# Shaping an antibody Fv against a DUF5405 protein

The target is a DUF5405 domain-containing protein from Paenibacillus.

Target sequence: MKVQVENNFYIESDSFQFILKEYTGNMTKEGVPTFKTHGYFPNVSGALEKFLTLKIKESTATSLRELIAEVKGIREYIREQVDF

Starting Fv, numbered sequentially along its heavy (H:) and light (L:) chains: VH: QVQLQESGPGLVKPSETLSLTCTVSGGSISSDDYLWGWIRQPPGKGLEWIGSINEDGYPRYNPSLKSRVTISVDTSKNQFSLKMNSMTAADTAVYYCARQDYFEAQSEDETSSMYFDYWGQGTLVTVSS VL: QSALTQPPSVSGAPGQRVAISCTGSSASSEPLDSVHWYQQLPRTAPKLLIYGNSKRASGVPDRFSGSQSGTSASLVITGLQPEDEADYFCQSVDKKLKAYVFGTGTKVTVL

Co-folded model of the target and the binder:
């Protein structure tokens, strides 16, 4: 499984776990895309909670109302992606 | 260089709970690149994965042991721990902590999976009256 | 439980070649997931030797090599040395058990 969450962030799974990956836009010498790993999770919900946490930390919201709106928007987008 | 060290009692009475701690040095448990696992080895026998945990406290357990195992992480102490309830003589083993790293498949002949790249020295736990 | 099966022991004289097989359950024709290998010297912890079927861990000599095909994987030691006398374990994932699984172990004896 490989599902884009937002921009260069993907949730990928092997046969055993879920991985939140952030692709850098760079390549290895062999031409393989490079990425930063944001953790390994037993289920998709853990990976999504990590993604939400990362987006909250990067928020430029200056009010609680604005932050709540951003969080709701992110959660709704994520819910649409996990119905697969 | 990452190093792992197990600590805890070497003797546990039957039906009691084993409690072990792994202290990590030369690296950080708060890194999201790794998992932190427990493996055991009965004397003269093979290796059995018990469970693993990530830096955010999300564990995964061997289904054969899940009902009596709890793994937790304390990033402020750079430690993770194992509790195993209802110990019996069959649980006598050397207990290892280990770091897991991710192998990303590069070809159709490969699959991505975790492997155990650094191990603690192990601690013998004996279950005896 | 489903285990990765290895021969209990193999032996060779110094300089010889030995091979250790790692075979999945006989009831399944499913290909193995990528296999990792560990060396366990007497009274020590396991140490990573090979990961991703064939990649050597840092500091592992070229005489150790690994491969995987179908339901089986192999660790080959060429130019066998006395210090290679140890137990060797393969490890993979078992999708049905949802567990990391280790092979039954192989003792290598240097004659």
């Amino acid at each position: 499984m490989k599902v884009q969450v937002e921009n260069n962030f993907y949730i990928e799974s092997d046969s055993f776990q879920f991985i939140l990956k952030e692709y850098t836009g760079n390549m290895t010498k062999e031409g393989v895309p490079t990425f930063k790993t944001h953790g390994y999770f037993p289920n998709v919900s853990g990976a999504l909670e990590k993604f939400l946490t990362l987006k909250i930390k990067e928020s430029t919201a200056t009010s609680l109302r604005e932050l709540i709106a951003e969080v709701k928007g992110i959660r709704e987008y994520i819910r649409e992606q996990v119905d697969f | 260089q990452v190093q792992l060290q197990e600590s805890g009692p070497g003797l546990v009475k039957p039906s009691e709970t084993l409690s072990l701690t792994c202290t990590v040095s030369g690296g950080s448990i708060s890194s999201d690149d790794y998992l932190w696992g427990w493996i055991r080895q009965p004397p003269g026998k093979g290796l059995e994965w018990i469970g693993s945990i990530n830096e955010d406290g999300y564990p995964r357990y061997n289904p054969s042991l899940k009902s009596r195992v709890t793994i937790s992480v304390d990033t402020s102490k750079n430690q993770f721990s194992l509790k195993m309830n209802s110990m019996t003589a069959a649980d006598t083993a050397v207990y290892y902590c280990a770091r897991q790293d991710y192998f990303e498949a590069q070809s159709e002949d490969e699959t991505s999976s975790m492997y155990f790249d650094y191990w603690g020295q192990g601690t013998l736990v004996t279950v005896s009256s | 439980q489903s285990a990765l099966t290895q021969p209990p022991s193999v032996s060779g004289a110094p300089g010889q070649r030995v091979a250790i097989s790692c075979t999945g359950s006989s009831a399944s024709s499913e290909p193995l997931d990528s296999v990792h290998w560990y060396q366990q010297l007497p009274r020590t912890a396991p140490k990573l030797l090979i990961y991703g079927n064939s990649k050597r861990a840092s500091g592992v000599p070229d005489r150790f090599s690994g491969s995987q095909s179908g339901t089986s994987a192999s660790l080959v030691i060429t130019g066998l040395q006395p210090e290679d006398e140890a137990d060797y374990f393969c490890q993979s994932v078992d999708k049905k058990l949802k567990a990391y699984v280790f092979g039954t172990g192989t003792k290598v004896t240097v004659l």

Every gain, loss and neutral effect described here, like every structure, is computed rather than measured.

## CDR-H3 and CDR-H2 against the target's loops and strands

The first mutant is H:Ser113Ala, in CDR-H3, and predicted binding is improved. The starting Fv has no reliable placement on the target, whereas the mutant settles into a pose with H:Ala113 just grazing target Asp14. So light a touch hardly explains the gain; removing the hydroxyl may instead favor a loop shape that fits the target. This mutant becomes the working design.

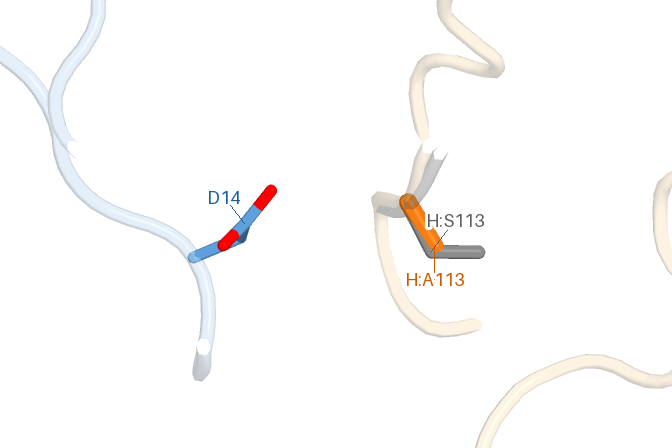
H:Ser113Ala beside target Asp14, with the old side chain in gray, the new one in orange and the target residue in blue. Only one of the repeated predictions is pictured each time, with dashes for its possible hydrogen bonds; the description keeps to bonds found in a majority of the models.

H:Glu104Leu, in the same loop, comes out behind in the prediction. The glutamate forms a salt bridge with target Lys21 and rests against target Phe35, although it also lies near the like-charged target Glu12. Leucine would remove that repulsion and could suit the aromatic ring, yet the mutant has no dependable pose. The salt bridge is probably worth more than the repulsion costs, and the glutamate stays.

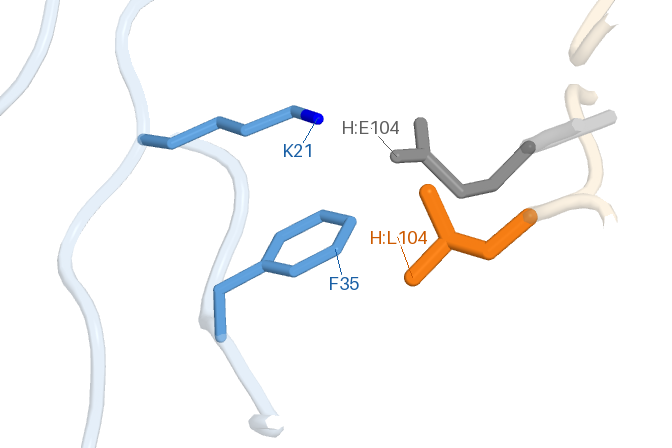
H:Glu104Leu laid onto the earlier design's pose, with target Lys21 and Phe35.

H:Tyr58Ile + H:Glu104Gln is expected to reduce affinity. H:Tyr58, in CDR-H2, lies against target Phe41, Pro42 and Gly46 and hydrogen-bonds to target Glu49. Isoleucine lacks both its ring and its hydroxyl, while glutamine keeps the shape of H:Glu104 without the charge that pairs with target Lys21. The complex becomes uncertain, and either loss could be responsible. Neither substitution is kept.

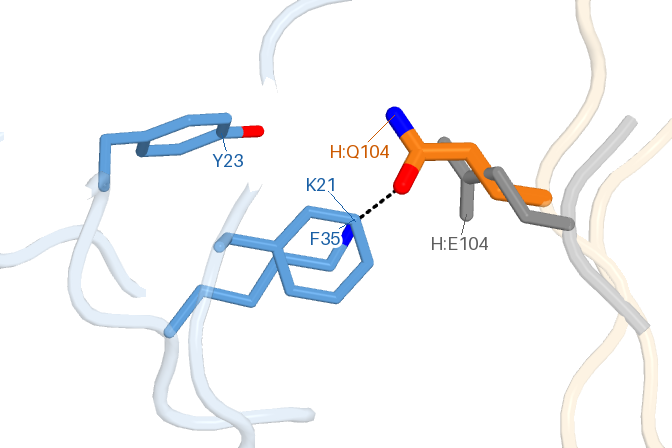
H:Glu104Gln with target Lys21, Tyr23 and Phe35.

## Around target Phe16 and Lys50

With L:Ala99Trp, in CDR-L3, predicted binding is reduced. The alanine only brushes target Phe16, and with tryptophan the Fv can no longer be placed reliably. An aromatic neighbor does not guarantee room for another ring, and the indole may be too bulky here. The working design stays as it is.

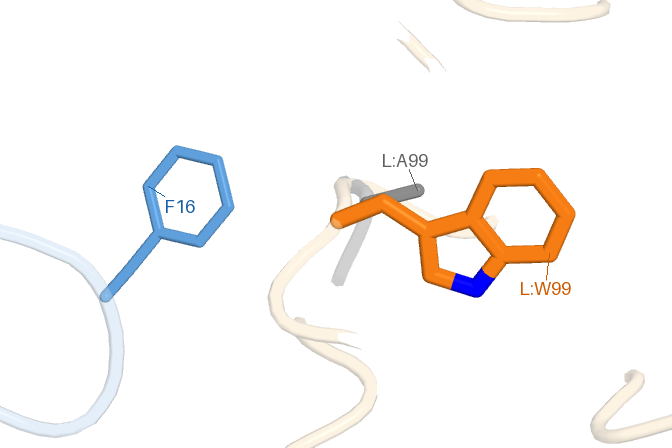
L:Ala99Trp beside target Phe16.

H:Glu55Lys + L:Ala99Val comes out ahead in the prediction. The local contacts do not explain this: H:Glu55, in CDR-H2, has a salt bridge with target Lys50, which the new lysine replaces with a like-charge pairing, and L:Val99 gives up the alanine's faint touch on target Phe16.

Other contacts shift as well. H:Tyr102 now meets target Asp14, L:Lys98 leans on target Phe16 as H:Trp49 leaves it, and H:Asp32 trades a backbone hydrogen bond with target Gly39 for packing against it. The benefit may lie in this wider adjustment. Both substitutions enter the working design.

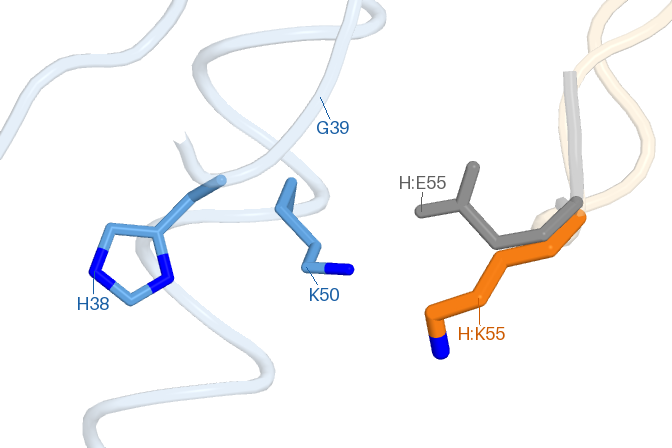
H:Glu55Lys with target His38, Gly39 and Lys50.

H:Asp56Asn + L:Lys98Pro is far inferior by the score. In the working design, H:Asp56 of CDR-H2 forms a salt bridge with target Lys50, and L:Lys98 of CDR-L3 lies against target Phe16. Asparagine removes the acidic charge, while proline shortens the side chain and constrains the backbone. Either could explain why no convincing pose emerges, and both are dropped.

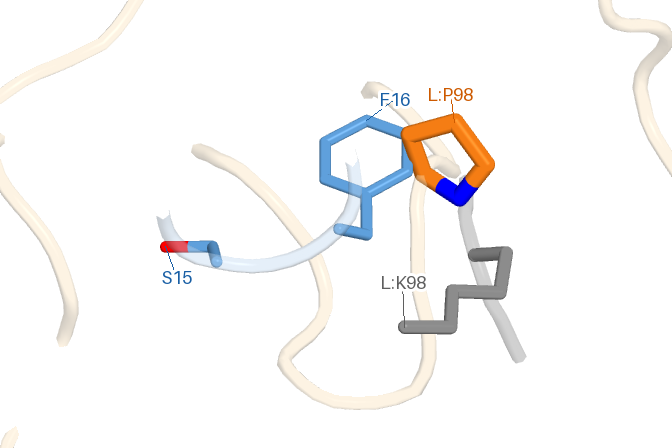
L:Lys98Pro laid onto the earlier design's pose, with target Ser15 and Phe16.

H:Arg60Met + L:Tyr100Asp is expected to enhance affinity. H:Arg60, in CDR-H2, touches target Phe16 and Pro42 and hydrogen-bonds to their backbone. Methionine gives up those bonds and settles against target Phe41 and Pro42, a nonpolar patch that plausibly suits a flexible, uncharged side chain. In CDR-L3, L:Asp100 contacts target Phe16, as the tyrosine does.

Elsewhere, H:Trp49 returns to target Phe16, H:Thr111 takes over from H:Tyr102 at target Asp14, and H:Glu104 comes close to target Glu12. The credit cannot be divided between the substitutions, and both are carried forward.

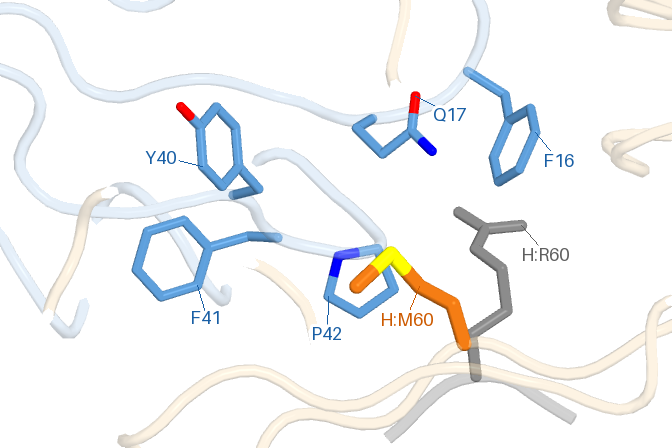
H:Arg60Met with target Phe16, Gln17, Tyr40, Phe41 and Pro42.

## The target's Asp14 loop and the light-chain edge

For H:Thr111Val + H:Ser112Gln, both in CDR-H3, predicted binding is greatly reduced. H:Thr111 sits against target Asp14 and Ser15, and H:Ser112 fits against the same aspartate while hydrogen-bonding to it through its own backbone. The mutant loses the hydroxyls, adds length at H:112 and has no trustworthy pose. Small polar residues seem to suit this close approach, although the substitutions are not separated here. Neither is retained.

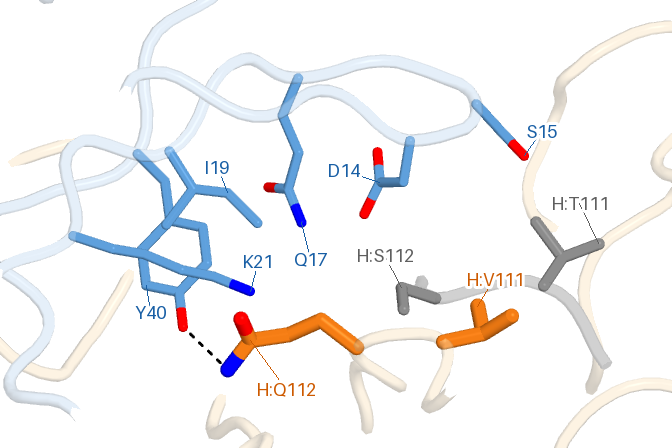
H:Thr111Val + H:Ser112Gln with target Asp14, Ser15, Gln17, Ile19, Lys21 and Tyr40.

L:Pro31Lys + L:Val99Ala leaves predicted binding essentially unchanged. Neither proline nor lysine at L:31, in CDR-L1, has a lasting contact with the target. L:Val99 skims target Phe16 in the current working design, and alanine does the same. Both positions appear peripheral, and the working design is kept.

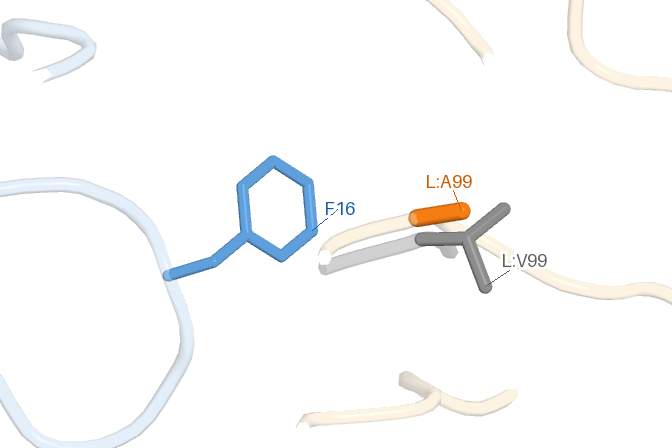
L:Val99Ala, from the double mutant, beside target Phe16.

L:Val99Ala alone comes out about level in the prediction. The faint contact with target Phe16 persists, while at target Asp14 a hydrogen bond from H:Ser112 appears and the salt bridge from L:Lys95 disappears. Since undoing the valine costs nothing evident, the earlier gain from H:Glu55Lys + L:Ala99Val may owe more to the lysine, although the surrounding sequence has since changed. Valine remains in the working design.

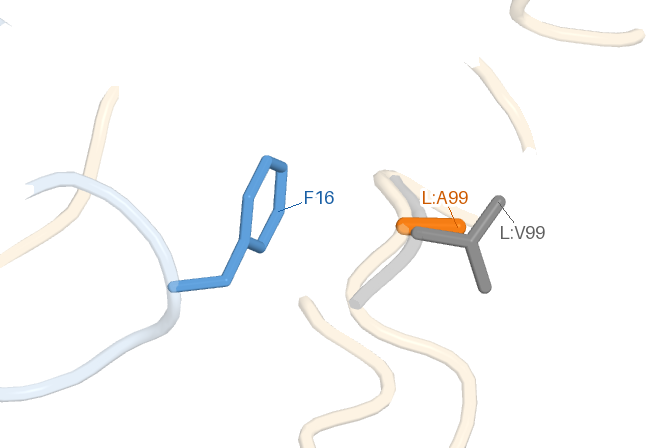
L:Val99Ala as a single substitution, beside target Phe16.

H:Ser112Asn falls far behind in the prediction. Serine nestles against target Asp14 with its backbone bonded to that residue, whereas the asparagine mutant cannot be positioned with confidence. Asparagine is also polar, so its greater size or different backbone preferences are the likelier problem. The serine is kept.

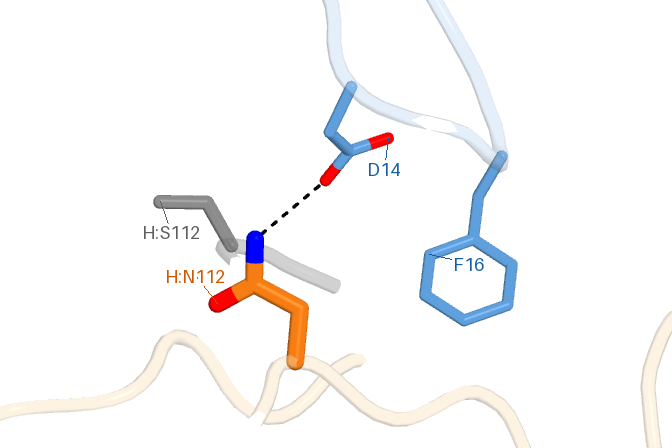
H:Ser112Asn with target Asp14 and Phe16.

H:Asp33Glu + H:Ser112Asn is expected to reduce affinity sharply. In CDR-H1, the backbone of H:Asp33 hydrogen-bonds to target Tyr40; the longer glutamate instead lies against target Thr37 and His38. H:Asn112 still touches and hydrogen-bonds to target Asp14, but no longer through its backbone, and that aspartate loses both H:Thr111 and the salt bridge from L:Lys95.

New packing by H:Asp56 on target Lys50, and by H:Met60 on target Phe16 and Gln17, does not compensate. H:Ser112Asn is damaging enough alone that the effect of H:Asp33Glu remains unclear. Both are set aside.

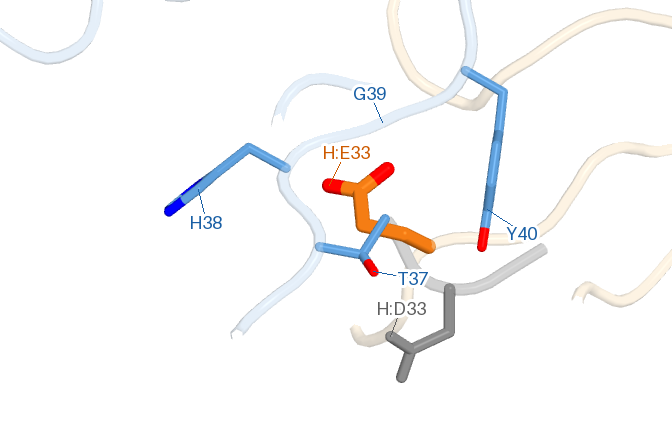
H:Asp33Glu with target Thr37, His38, Gly39 and Tyr40.

By the score, H:Met60Val + L:Val93Gln is far inferior. The shorter, branched H:Val60 keeps target Pro42 but touches target Phe16 in place of Phe41. In CDR-L3, L:Gln93 meets target Ser15 and Phe16 as the valine does, though it brings a polar amide to the aromatic ring. CDR-H3 also loosens: H:Thr111 leaves target Asp14, the backbone bond from H:Ser112 breaks, and H:Met114 leaves target Gln17. One or both substitutions may shift how the whole Fv sits, and neither is adopted.

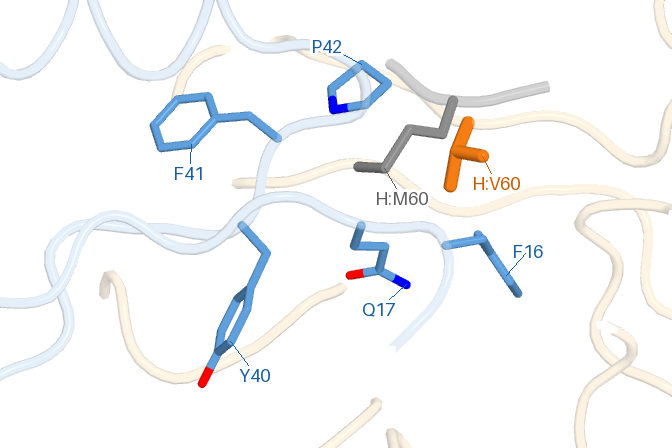
H:Met60Val with target Phe16, Gln17, Tyr40, Phe41 and Pro42.

With L:Ser28Asp, predicted binding is about the same. Neither side chain at this CDR-L1 position steadily engages the target, so the added charge probably has little to act on. The substitution is not carried forward.

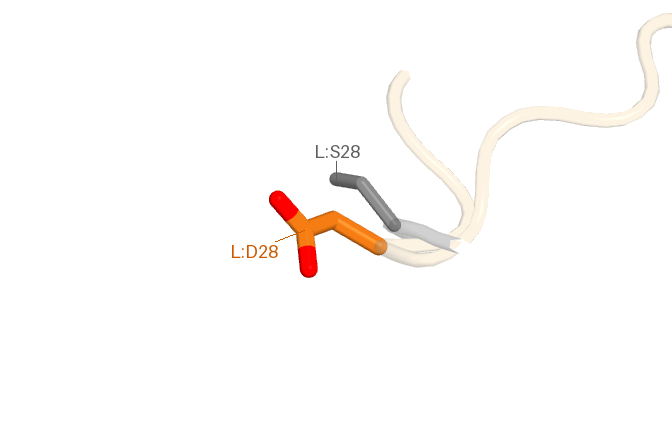
L:Ser28Asp, with no target residue close enough to be drawn.

## The aromatic surface at target Tyr40 and Phe41

H:Tyr102Trp, in CDR-H3, comes out far behind in the prediction. The tyrosine lies across target Ile19, Lys21 and Tyr40, all on strands, and the tryptophan mutant finds no well-defined pose. Aromatic character alone is evidently not enough: the larger ring may not fit, or the hydroxyl may matter. Tyrosine is retained.

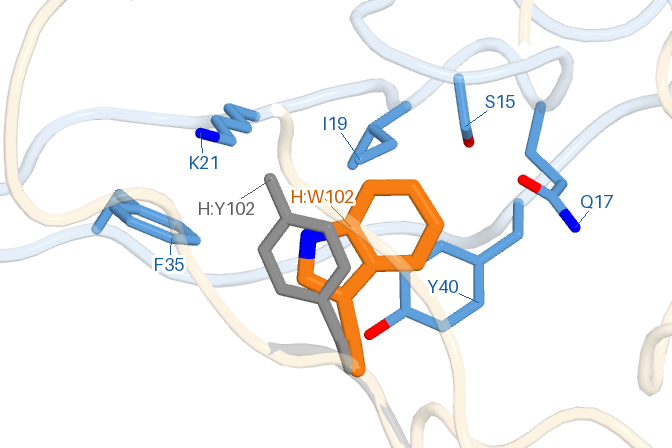
H:Tyr102Trp laid onto the earlier design's pose, with target Ser15, Gln17, Ile19, Lys21, Phe35 and Tyr40.

For H:Leu35Lys + H:Thr111Met, a large loss of affinity is expected. H:Leu35, in CDR-H1, presses on target Tyr40, and H:Thr111 adjoins target Asp14 and Ser15. The mutant's placement is uncertain. Lysine might bury a charge against the ring, and methionine might crowd the target's loop, but the pair does not show which matters more. Both are discarded.

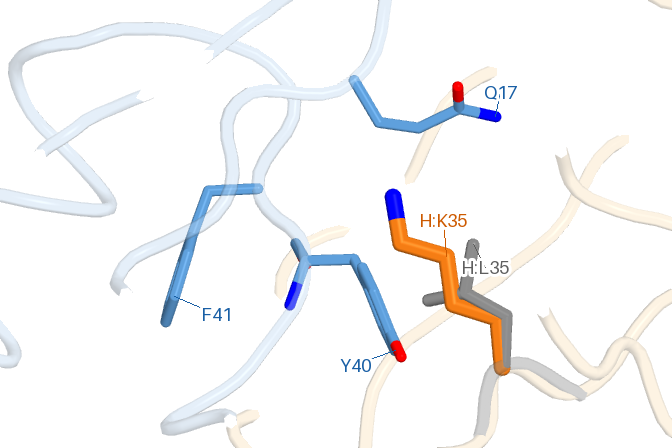
H:Leu35Lys laid onto the earlier design's pose, with target Gln17, Tyr40 and Phe41.

H:Met114Glu, in CDR-H3, greatly reduces predicted binding. Methionine rests against target Gln17 and Tyr40, and with glutamate no reliable complex is modelled. A carboxylate here would probably have to shed water without gaining a positive partner. Methionine stays.

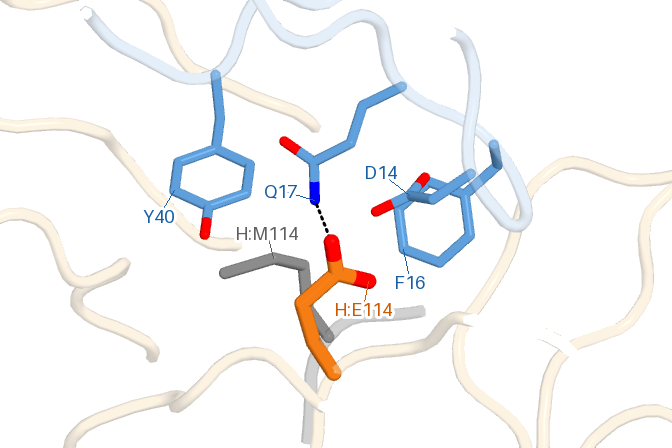
H:Met114Glu with target Asp14, Phe16, Gln17 and Tyr40.

H:Tyr58Phe + H:Ser112Asn is far inferior by the score. Phenylalanine keeps the ring that covers target Phe41, Pro42 and Gly46, but cannot make the tyrosine's hydrogen bond to target Glu49. The mutant has no settled pose. Because H:Ser112Asn does comparable harm alone, this says little about the value of the hydroxyl. The working design is unchanged.

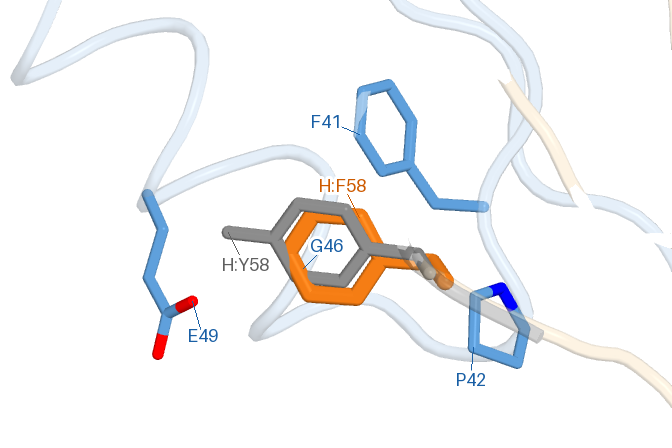
H:Tyr58Phe laid onto the earlier design's pose, with target Phe41, Pro42, Gly46 and Glu49.

## The interface as a whole

The best design overall carries H:Glu55Lys + H:Arg60Met + H:Ser113Ala + L:Ala99Val + L:Tyr100Asp. It comes out far ahead of the starting Fv in the prediction, and its interface is modelled with moderate confidence.

Final sequence: VH: QVQLQESGPGLVKPSETLSLTCTVSGGSISSDDYLWGWIRQPPGKGLEWIGSINKDGYPMYNPSLKSRVTISVDTSKNQFSLKMNSMTAADTAVYYCARQDYFEAQSEDETSAMYFDYWGQGTLVTVSS VL: QSALTQPPSVSGAPGQRVAISCTGSSASSEPLDSVHWYQQLPRTAPKLLIYGNSKRASGVPDRFSGSQSGTSASLVITGLQPEDEADYFCQSVDKKLKVDVFGTGTKVTVL

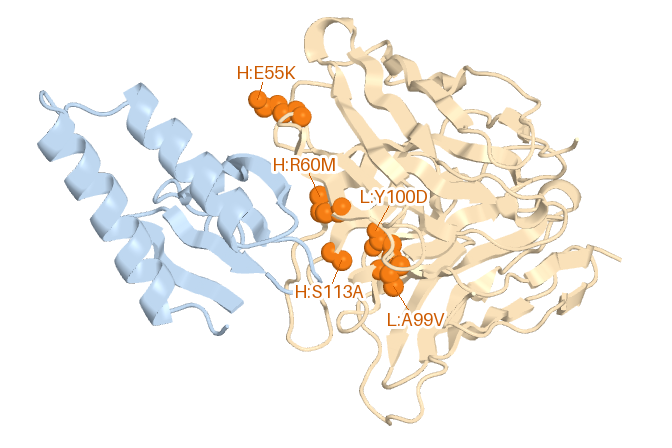
The whole final complex, with the target in pale blue, the binder in pale orange and the side chains that differ from the start as orange spheres.

The predictions favor a binder that covers the target's aromatic surface with well-fitted, uncharged side chains. H:Leu35, H:Tyr102 and H:Met114 surround target Tyr40, which also hydrogen-bonds with H:Asp33 and H:Asn54, while H:Tyr58 and H:Met60 cover target Phe41 and Pro42. Target Phe16 is held by H:Trp49, L:Val93, L:Lys98 and L:Asp100.

At target Asp14, the predictions favor small CDR-H3 residues. The clearest cases are serine at H:112 and alanine at H:113, with H:Thr111 alongside and a salt bridge from L:Lys95. Acidic residues meet the target's lysines: H:Glu104 pairs with target Lys21, and H:Asp32 and H:Asp56 with target Lys50. Not every possible salt bridge is needed, however, since the favored design has lysine at H:55.

The predictions argue against longer side chains at H:112, tryptophan at H:102 or L:99, a negative charge at H:114 and removing the charge at H:104. Lysine at H:35, isoleucine at H:58, asparagine at H:56, valine at H:60, replacements for H:Thr111, glutamine at L:93 and proline at L:98 are suspect, though seen only in paired substitutions. The CDR-L1 substitutions tried make little predicted difference.